The target is alkyl hydroperoxide reductase E from Actinomycetes.

Target sequence: MPLEVGTVAPDFTLKDQNNQNVCLSDYRGHKNVLIVFYPLAFTGICQGELCKVRDELPKFQNDNAEILAISVGPPPTHKIWAAEQGYTFPLLSDFWPHGAVAQTYGVFNDSAGYPNRGTFVIDKDGIIRFAEMNGPGEPRDQAAWEKALTALDS

Starting minibinder: SKEEEKRRRYYLMALGYLYHMRKAMRKMGKSHKEQRDIIADFIDWEFGEHKAVWQIMMAHLPRLMEIFKIEDEKEYEREFKKFAKELLKLLMAA

Structure prediction before any mutation:
């Protein structure tokens, strides 16, 4: 079960596609964080969702917000995919232990071996303010992401 | 067993990444040498914790790179599937 709204977001440090560490708690006091868990790089629904993020990136990555996309592929896989598709936002590797961050957030699909489509918005105090989980074949409502982020900026 | 099924799925996932990375690297104009270096780095990440599996993957890298040269997409798919099926047997036995 995904973590509930009001929960303190568990901290993590994961490698992005350029092999740089990204630590969730570094954003406390600075930015709201949108976390987008997804099944697998190179797959159609995942690509459709992240291409929409790419095309509307300032809505999710600006002075008040950051987006972190998380799946189980290693950094070299994410780097090639990001370069192919033009993704400039962080693609974090929940690689080792395999899916451990997704498990902590309650969105890991044990039978599939990769994350469900879990989405979290975390405020500047590190508190989950939005939490949603769809199955691997169920595209998400991305207008809700923008709404959740903008609700925090007043 | 459940643990064997998890390992098989993990290897199939990794092989799936290799399949798709070839198309992406060619689209970006990566040279054959650059592709080999990127795939070697991938192998280190995916399999570096398991010495026997890592050795199998590195021993098969030259064959994989020859398959990556295939221009026809249908032929690439067929040859990669054959390669992956044989490689998976070795990985599961390691």
């Amino acid at each position: 079960m995904p973590l509930e709204v009001g929960t303190v977001a568990p901290d993590f440090t994961l490698k992005d596609q350029n092999n740089q560490n990204v630590c969730l708690s570094d954003y406390r006091g600075h930015k709201n964080v949108l976390i987008v868990f997804y099944p697998l790089a190179f797959t159609g629904i995942c690509q459709g969702e992240l291409c929409k993020v790419r095309d509307e990136l300032p809505k999710f990555q600006n002075d008040n917000a950051e987006i972190l996309a998380i799946s189980v592929g290693p950094p070299p896989t994410h780097k090639i995919w990001a370069a192919e598709q033009g993704y400039t936002f962080p693609l974090l590797s929940d690689f080792w232990p395999h899916g451990a961050v997704a498990q902590t957030y309650g969105v890991f699909n044990d039978s599939a071996g990769y994350p469900n489509r879990g989405t979290f918005v975390i405020d500047k105090d590190g508190i989950i303010r939005f939490a949603e989980m769809n199955g691997p074949g169920e595209p998400r409502d991305q207008a809700a992401w923008e709404k959740a982020l903008t609700a925090l900026d007043s | 067993s459940k643990e064997e099924e998890k390992r098989r799925r993990y290897y199939l996932m990794a092989l799936g990444y290799l399949y798709h990375m070839r198309k992406a690297m060619r689209k970006m104009g990566k040279s054959h040498k650059e592709q080999r270096d990127i795939i070697a780095d991938f192998i280190d990440w995916e399999f570096g914790e398991h010495k026997a599996v890592w050795q199998i993957m590195m021993a098969h890298l030259p064959r994989l790179m020859e398959i990556f040269k295939i221009e026809d997409e249908k032929e690439y798919e067929r040859e990669f599937k054959k390669f992956a099926k044989e490689l998976l047997k070795l990985l599961m036995a390691a």

Every structure and every effect on binding described here comes from computation, not from experiment.

## Round 1: Position 41

The binder's Asp41, on helix 2, only grazes target Pro76. Consider aspartate 41 to glycine, which is predicted to worsen binding sharply. No reliable complex emerges. With so little contact to lose, the likelier cause is that glycine's flexibility loosens the helix.

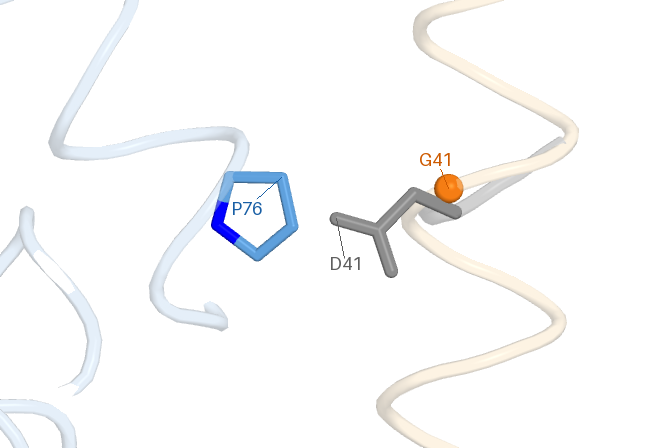
Aspartate 41 to glycine, with the old residue gray, the new one orange and target Pro76 blue. Throughout, dashed lines are the polar contacts of just the one model drawn; only those that persist from model to model count as bonds in the text.

## Round 2: Position 25

Methionine 25 to valine shortens a helix 1 side chain resting on target Ile80. Honestly, the modelled mutant looks like a big step backward. Its placement becomes uncertain, perhaps because valine lacks methionine's flexible reach and is less comfortable in a helix.

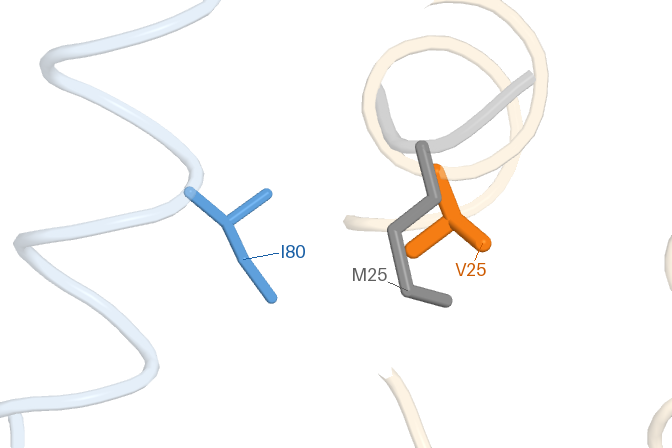
Methionine 25 to valine, beside target Ile80.

## Round 3: Position 13

Met13, on binder helix 1, lies against target Leu40. If you change methionine 13 to isoleucine, predicted binding goes up substantially, and this mutant becomes the current lead. Ile13 meets target Gly113 instead, while binder Arg9 settles against target Ser111 and Ala112, and binder Tyr10 against target His98. The more compact side chain probably lets the helix nestle into these loops.

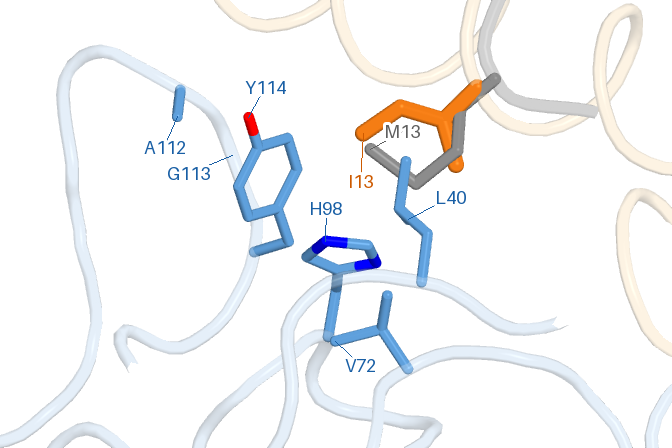
Methionine 13 to isoleucine, among target Leu40, His98, Ala112 and Gly113.

## Round 4: Position 17

Tyr17, on binder helix 1, covers target Leu40, Gly73, Pro74 and Thr77 and hydrogen-bonds to the Gly73 backbone. Judged against the current lead, tyrosine 17 to threonine confers much weaker predicted binding. Thr17 reaches only Thr77. It keeps a hydroxyl, but apparently cannot span this surface without the ring.

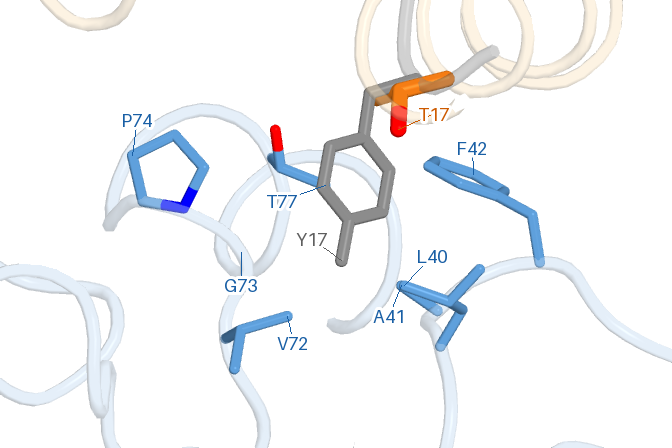
Tyrosine 17 to threonine, with target Leu40, Gly73, Pro74 and Thr77.

## Round 5: Position 42

The binder's own Phe42, on helix 2, touches target Pro74. In terms of predicted binding, phenylalanine 42 to threonine leaves the binder on par with the current lead, and is not kept. Thr42 merely skims target Pro74, Pro76 and Thr77. New contacts elsewhere, including binder Met21 with target Ile80, may compensate.

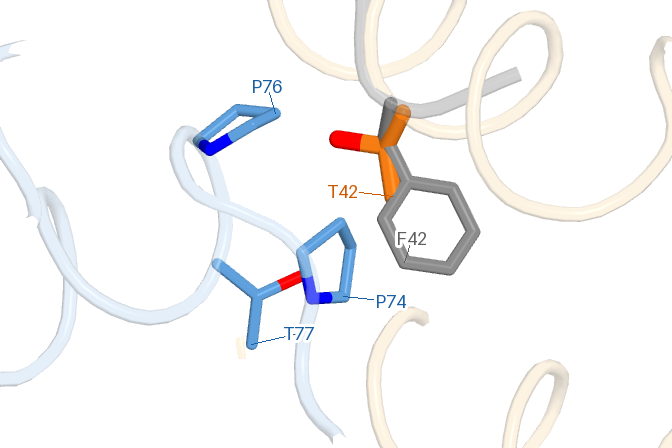
Phenylalanine 42 to threonine, near target Pro74, Pro76 and Thr77.

## Round 6: Position 21

Methionine 21 to threonine alters a helix 1 residue that contacts the target's Phe42 and Thr77. The computed effect is strongly unfavorable. The mutant has no dependable docking position, suggesting that a short, polar side chain cannot fill this largely hydrophobic spot.

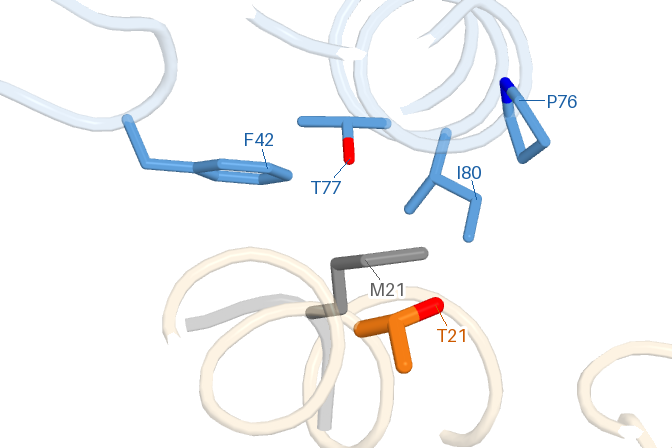
Methionine 21 to threonine, with target Phe42, Pro76, Thr77 and Ile80.

## Round 7: Position 13

The current lead's Ile13 sits against target Gly113. Consider isoleucine 13 to valine, which is expected to weaken binding greatly. Val13 just brushes target Leu40 and Tyr114, and binder Glu46 loses target Phe95. Valine keeps the branching but lacks a carbon, so the fit seems to depend closely on size.

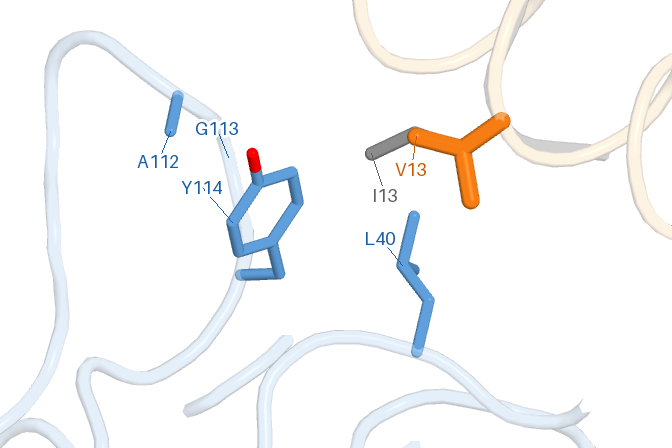
Isoleucine 13 to valine, near target Leu40, Gly113 and Tyr114.

## Round 8: Position 45

Tryptophan 45 to glutamine replaces a helix 2 ring spread across target Pro74, Pro75, Pro76 and Phe95. Frankly, the prediction looks like a major setback. Gln45 retains only Pro75 and Pro76. Prolines stack well against aromatic faces, which is probably what glutamine fails to supply.

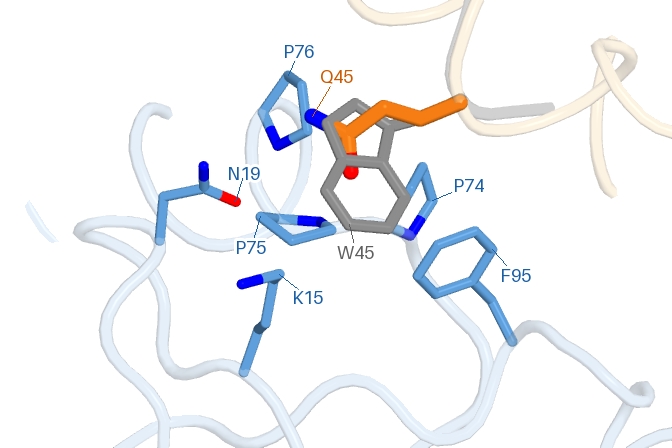
Tryptophan 45 to glutamine, with target Pro74, Pro75, Pro76 and Phe95.

## Round 9: Position 13

If you change isoleucine 13 to arginine, again replacing the side chain against target Gly113, predicted binding drops steeply. Arg13 touches target Leu40 and hydrogen-bonds to His98 and the Gly113 backbone. However, binder Tyr10, Tyr17 and Glu49 lose target His98, Leu40 and Trp96, respectively. The long, charged side chain seems to disrupt more than its hydrogen bonds repay.

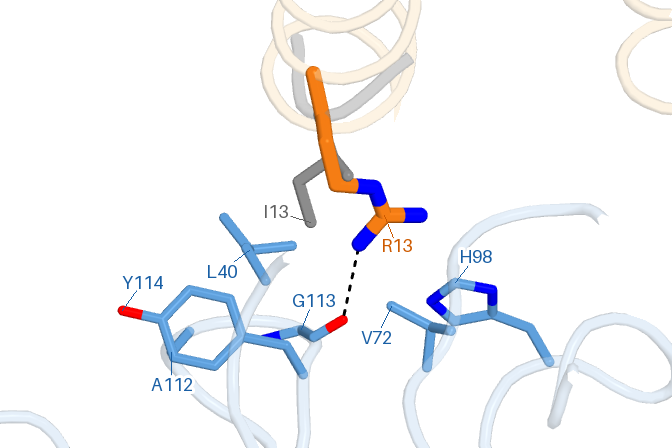
Isoleucine 13 to arginine, among target Leu40, His98 and Gly113.

## Round 10: Position 27

Lys27, on binder helix 1, forms a salt bridge with target Glu84. Judged against the current lead, lysine 27 to arginine confers improved predicted binding, and it is carried forward with Ile13. The bridge persists with no new partner. Arginine's flat guanidinium group may simply pair better with the carboxylate.

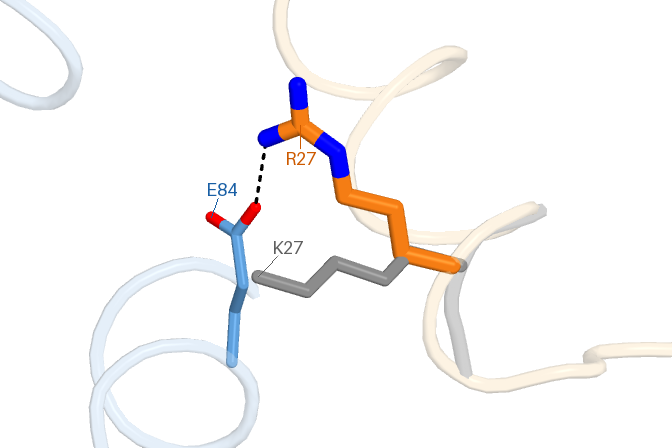
Lysine 27 to arginine, beside target Glu84.

## Round 11: Position 20

His20, on binder helix 1, leans on target Phe42. In terms of computed binding, histidine 20 to isoleucine makes the binder far inferior to the current lead. Ile20 still touches that ring, but binder Tyr17 loses its hydrogen bond to target Gly73 and its contact with Pro74, and binder Ala24 leaves target Glu84. Swapping a flat ring for a branched chain may shift the helix.

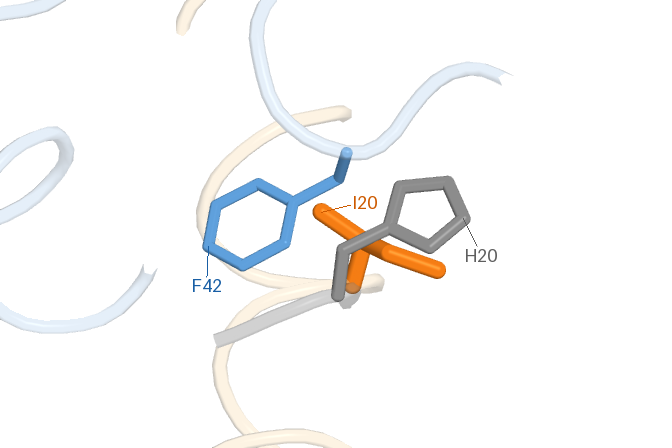
Histidine 20 to isoleucine, beside target Phe42.

## Round 12: Position 42

Phenylalanine 42 to valine again removes the binder ring next to target Pro74. The predicted effect is neutral, and phenylalanine stays. Val42 contacts target Pro76 instead, and binder Met21 gains target Ile80. As with threonine, the ring appears dispensable.

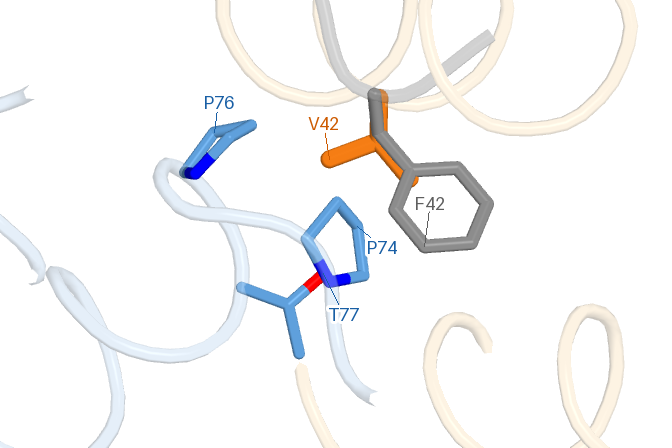
Phenylalanine 42 to valine, near target Pro74, Pro76 and Thr77.

## Round 13: Position 10

Tyr10, on binder helix 1, rests against target His98. Consider tyrosine 10 to arginine, which is predicted to worsen binding severely. The mutant cannot be placed with confidence. Losing the ring contact may be responsible, as may adding positive charge beside the binder's neighboring arginines.

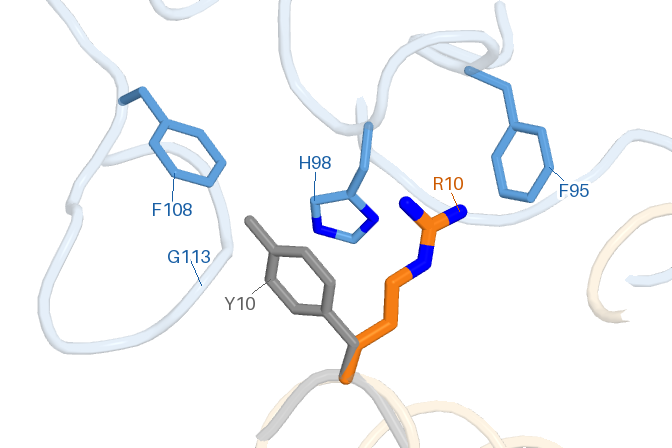
Tyrosine 10 to arginine, overlaid on the earlier design's pose, with target Phe95, His98, Phe108 and Gly113.

## Round 14: Position 49

Glutamate 49 to phenylalanine changes a binder loop residue touching target Trp96. Honestly, the modelled mutant looks like a wash, and it is not retained. Phe49 reaches both Phe95 and Trp96 of the target, but binder Glu46 loses Phe95, so gain and loss plausibly cancel.

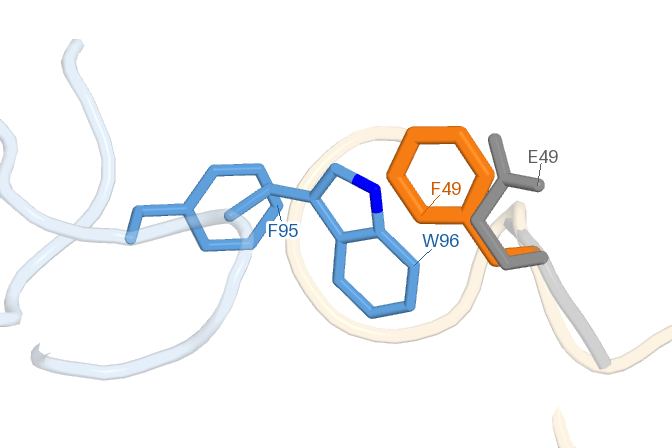
Glutamate 49 to phenylalanine, with target Phe95 and Trp96.

## Round 15: Position 25

Binder Met25 still lies on target Ile80. If you change methionine 25 to isoleucine, predicted binding falls a long way. As with valine, no trustworthy complex results. Both substitutes branch near the backbone, so hydrophobicity alone seems insufficient without methionine's length and flexibility.

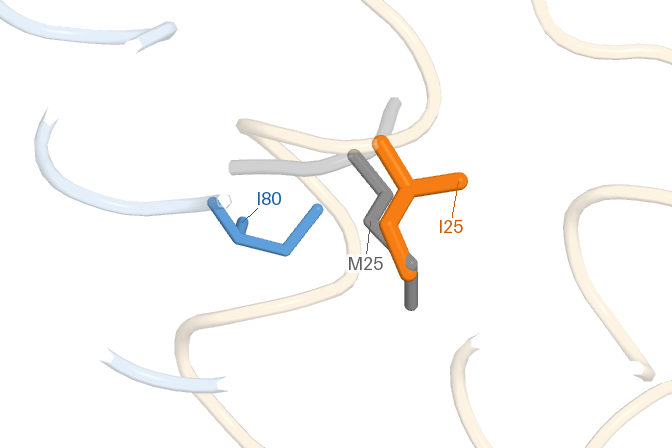
Methionine 25 to isoleucine, beside target Ile80.

## Round 16: Position 28

Met28, near the end of binder helix 1, meets target Ile80, Ala83 and Glu84. Judged against the current lead, methionine 28 to leucine confers better predicted binding and is kept. Leu28 has the same partners, while binder Ala24 gains target Phe42 and binder Arg27 lies more snugly against Glu84. The less flexible leucine may seat the helix better.

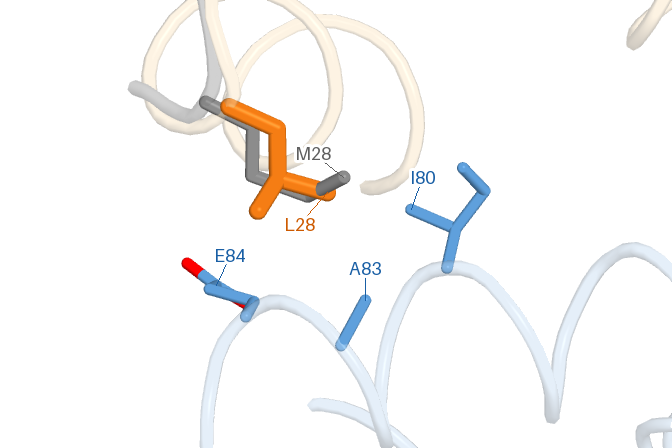
Methionine 28 to leucine, with target Ile80, Ala83 and Glu84.

## Round 17: Position 38

Ile38 reaches target Ile80 from binder helix 2. In terms of expected binding, isoleucine 38 to valine makes the binder inferior to the current lead. Val38 still touches Ile80, now joined by binder Lys30, but binder Glu49 loses target Trp96. The smaller side chain presumably fills the space less well.

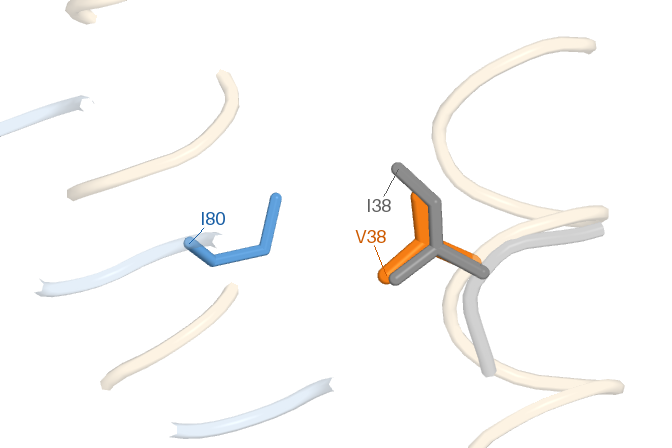
Isoleucine 38 to valine, beside target Ile80.

## Round 18: Position 41

Aspartate 41 to glutamate lengthens a binder side chain that now rests on target Pro76. The computed effect is neutral, so aspartate remains. Glu41 makes the same contact, consistent with a position where helix stability matters more than exact length.

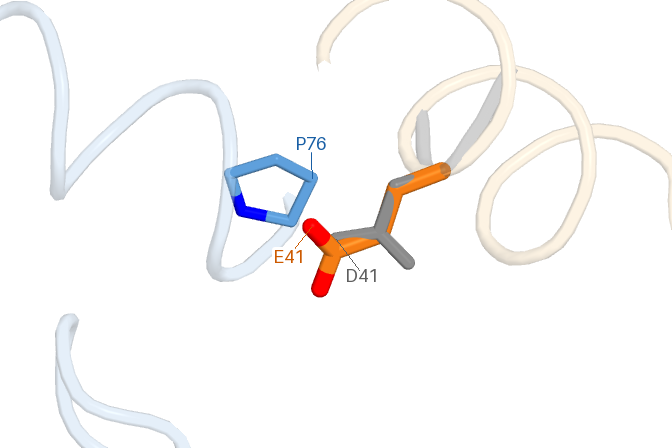
Aspartate 41 to glutamate, beside target Pro76.

## What the target wants

The best design combines methionine 13 to isoleucine, lysine 27 to arginine and methionine 28 to leucine. It is predicted to bind far better than the start, with a confidently modelled interface.

Final sequence: SKEEEKRRRYYLIALGYLYHMRKAMRRLGKSHKEQRDIIADFIDWEFGEHKAVWQIMMAHLPRLMEIFKIEDEKEYEREFKKFAKELLKLLMAA

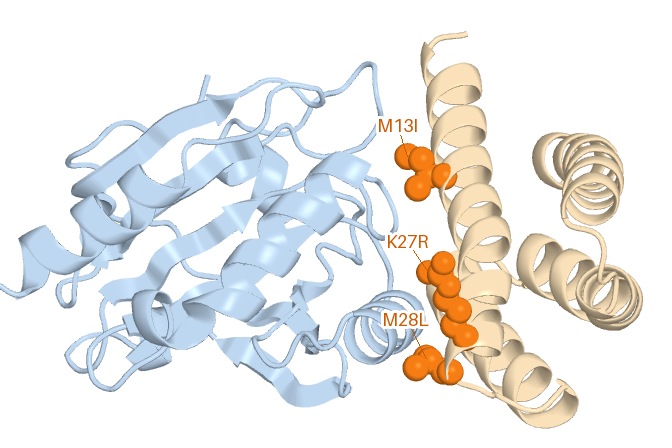
The final complex, with the target pale blue, the binder pale orange and side chains that differ from the start as orange spheres.

The predictions favor a closely fitted helix 1. At binder position 13, against target Gly113, they prefer isoleucine to methionine, valine or arginine. They favor rings at binder Tyr10, Tyr17 and His20, facing target His98, the Gly73 loop and Phe42, respectively, with Tyr17 also hydrogen-bonding to the backbone. Along the target helix from Thr77 to Glu84, they favor flexible methionines at binder positions 21 and 25, a salt-bridging arginine at 27 and leucine at 28.

On helix 2, the predictions favor tryptophan at 45 over the target's prolines and isoleucine at 38 against target Ile80. Binder positions 42 and 49 are more forgiving, and 41 accepts either acid. They argue against glycine at 41, against branching near the backbone at 17, 20, 21 or 25, and against buying new hydrogen bonds at the expense of neighboring contacts.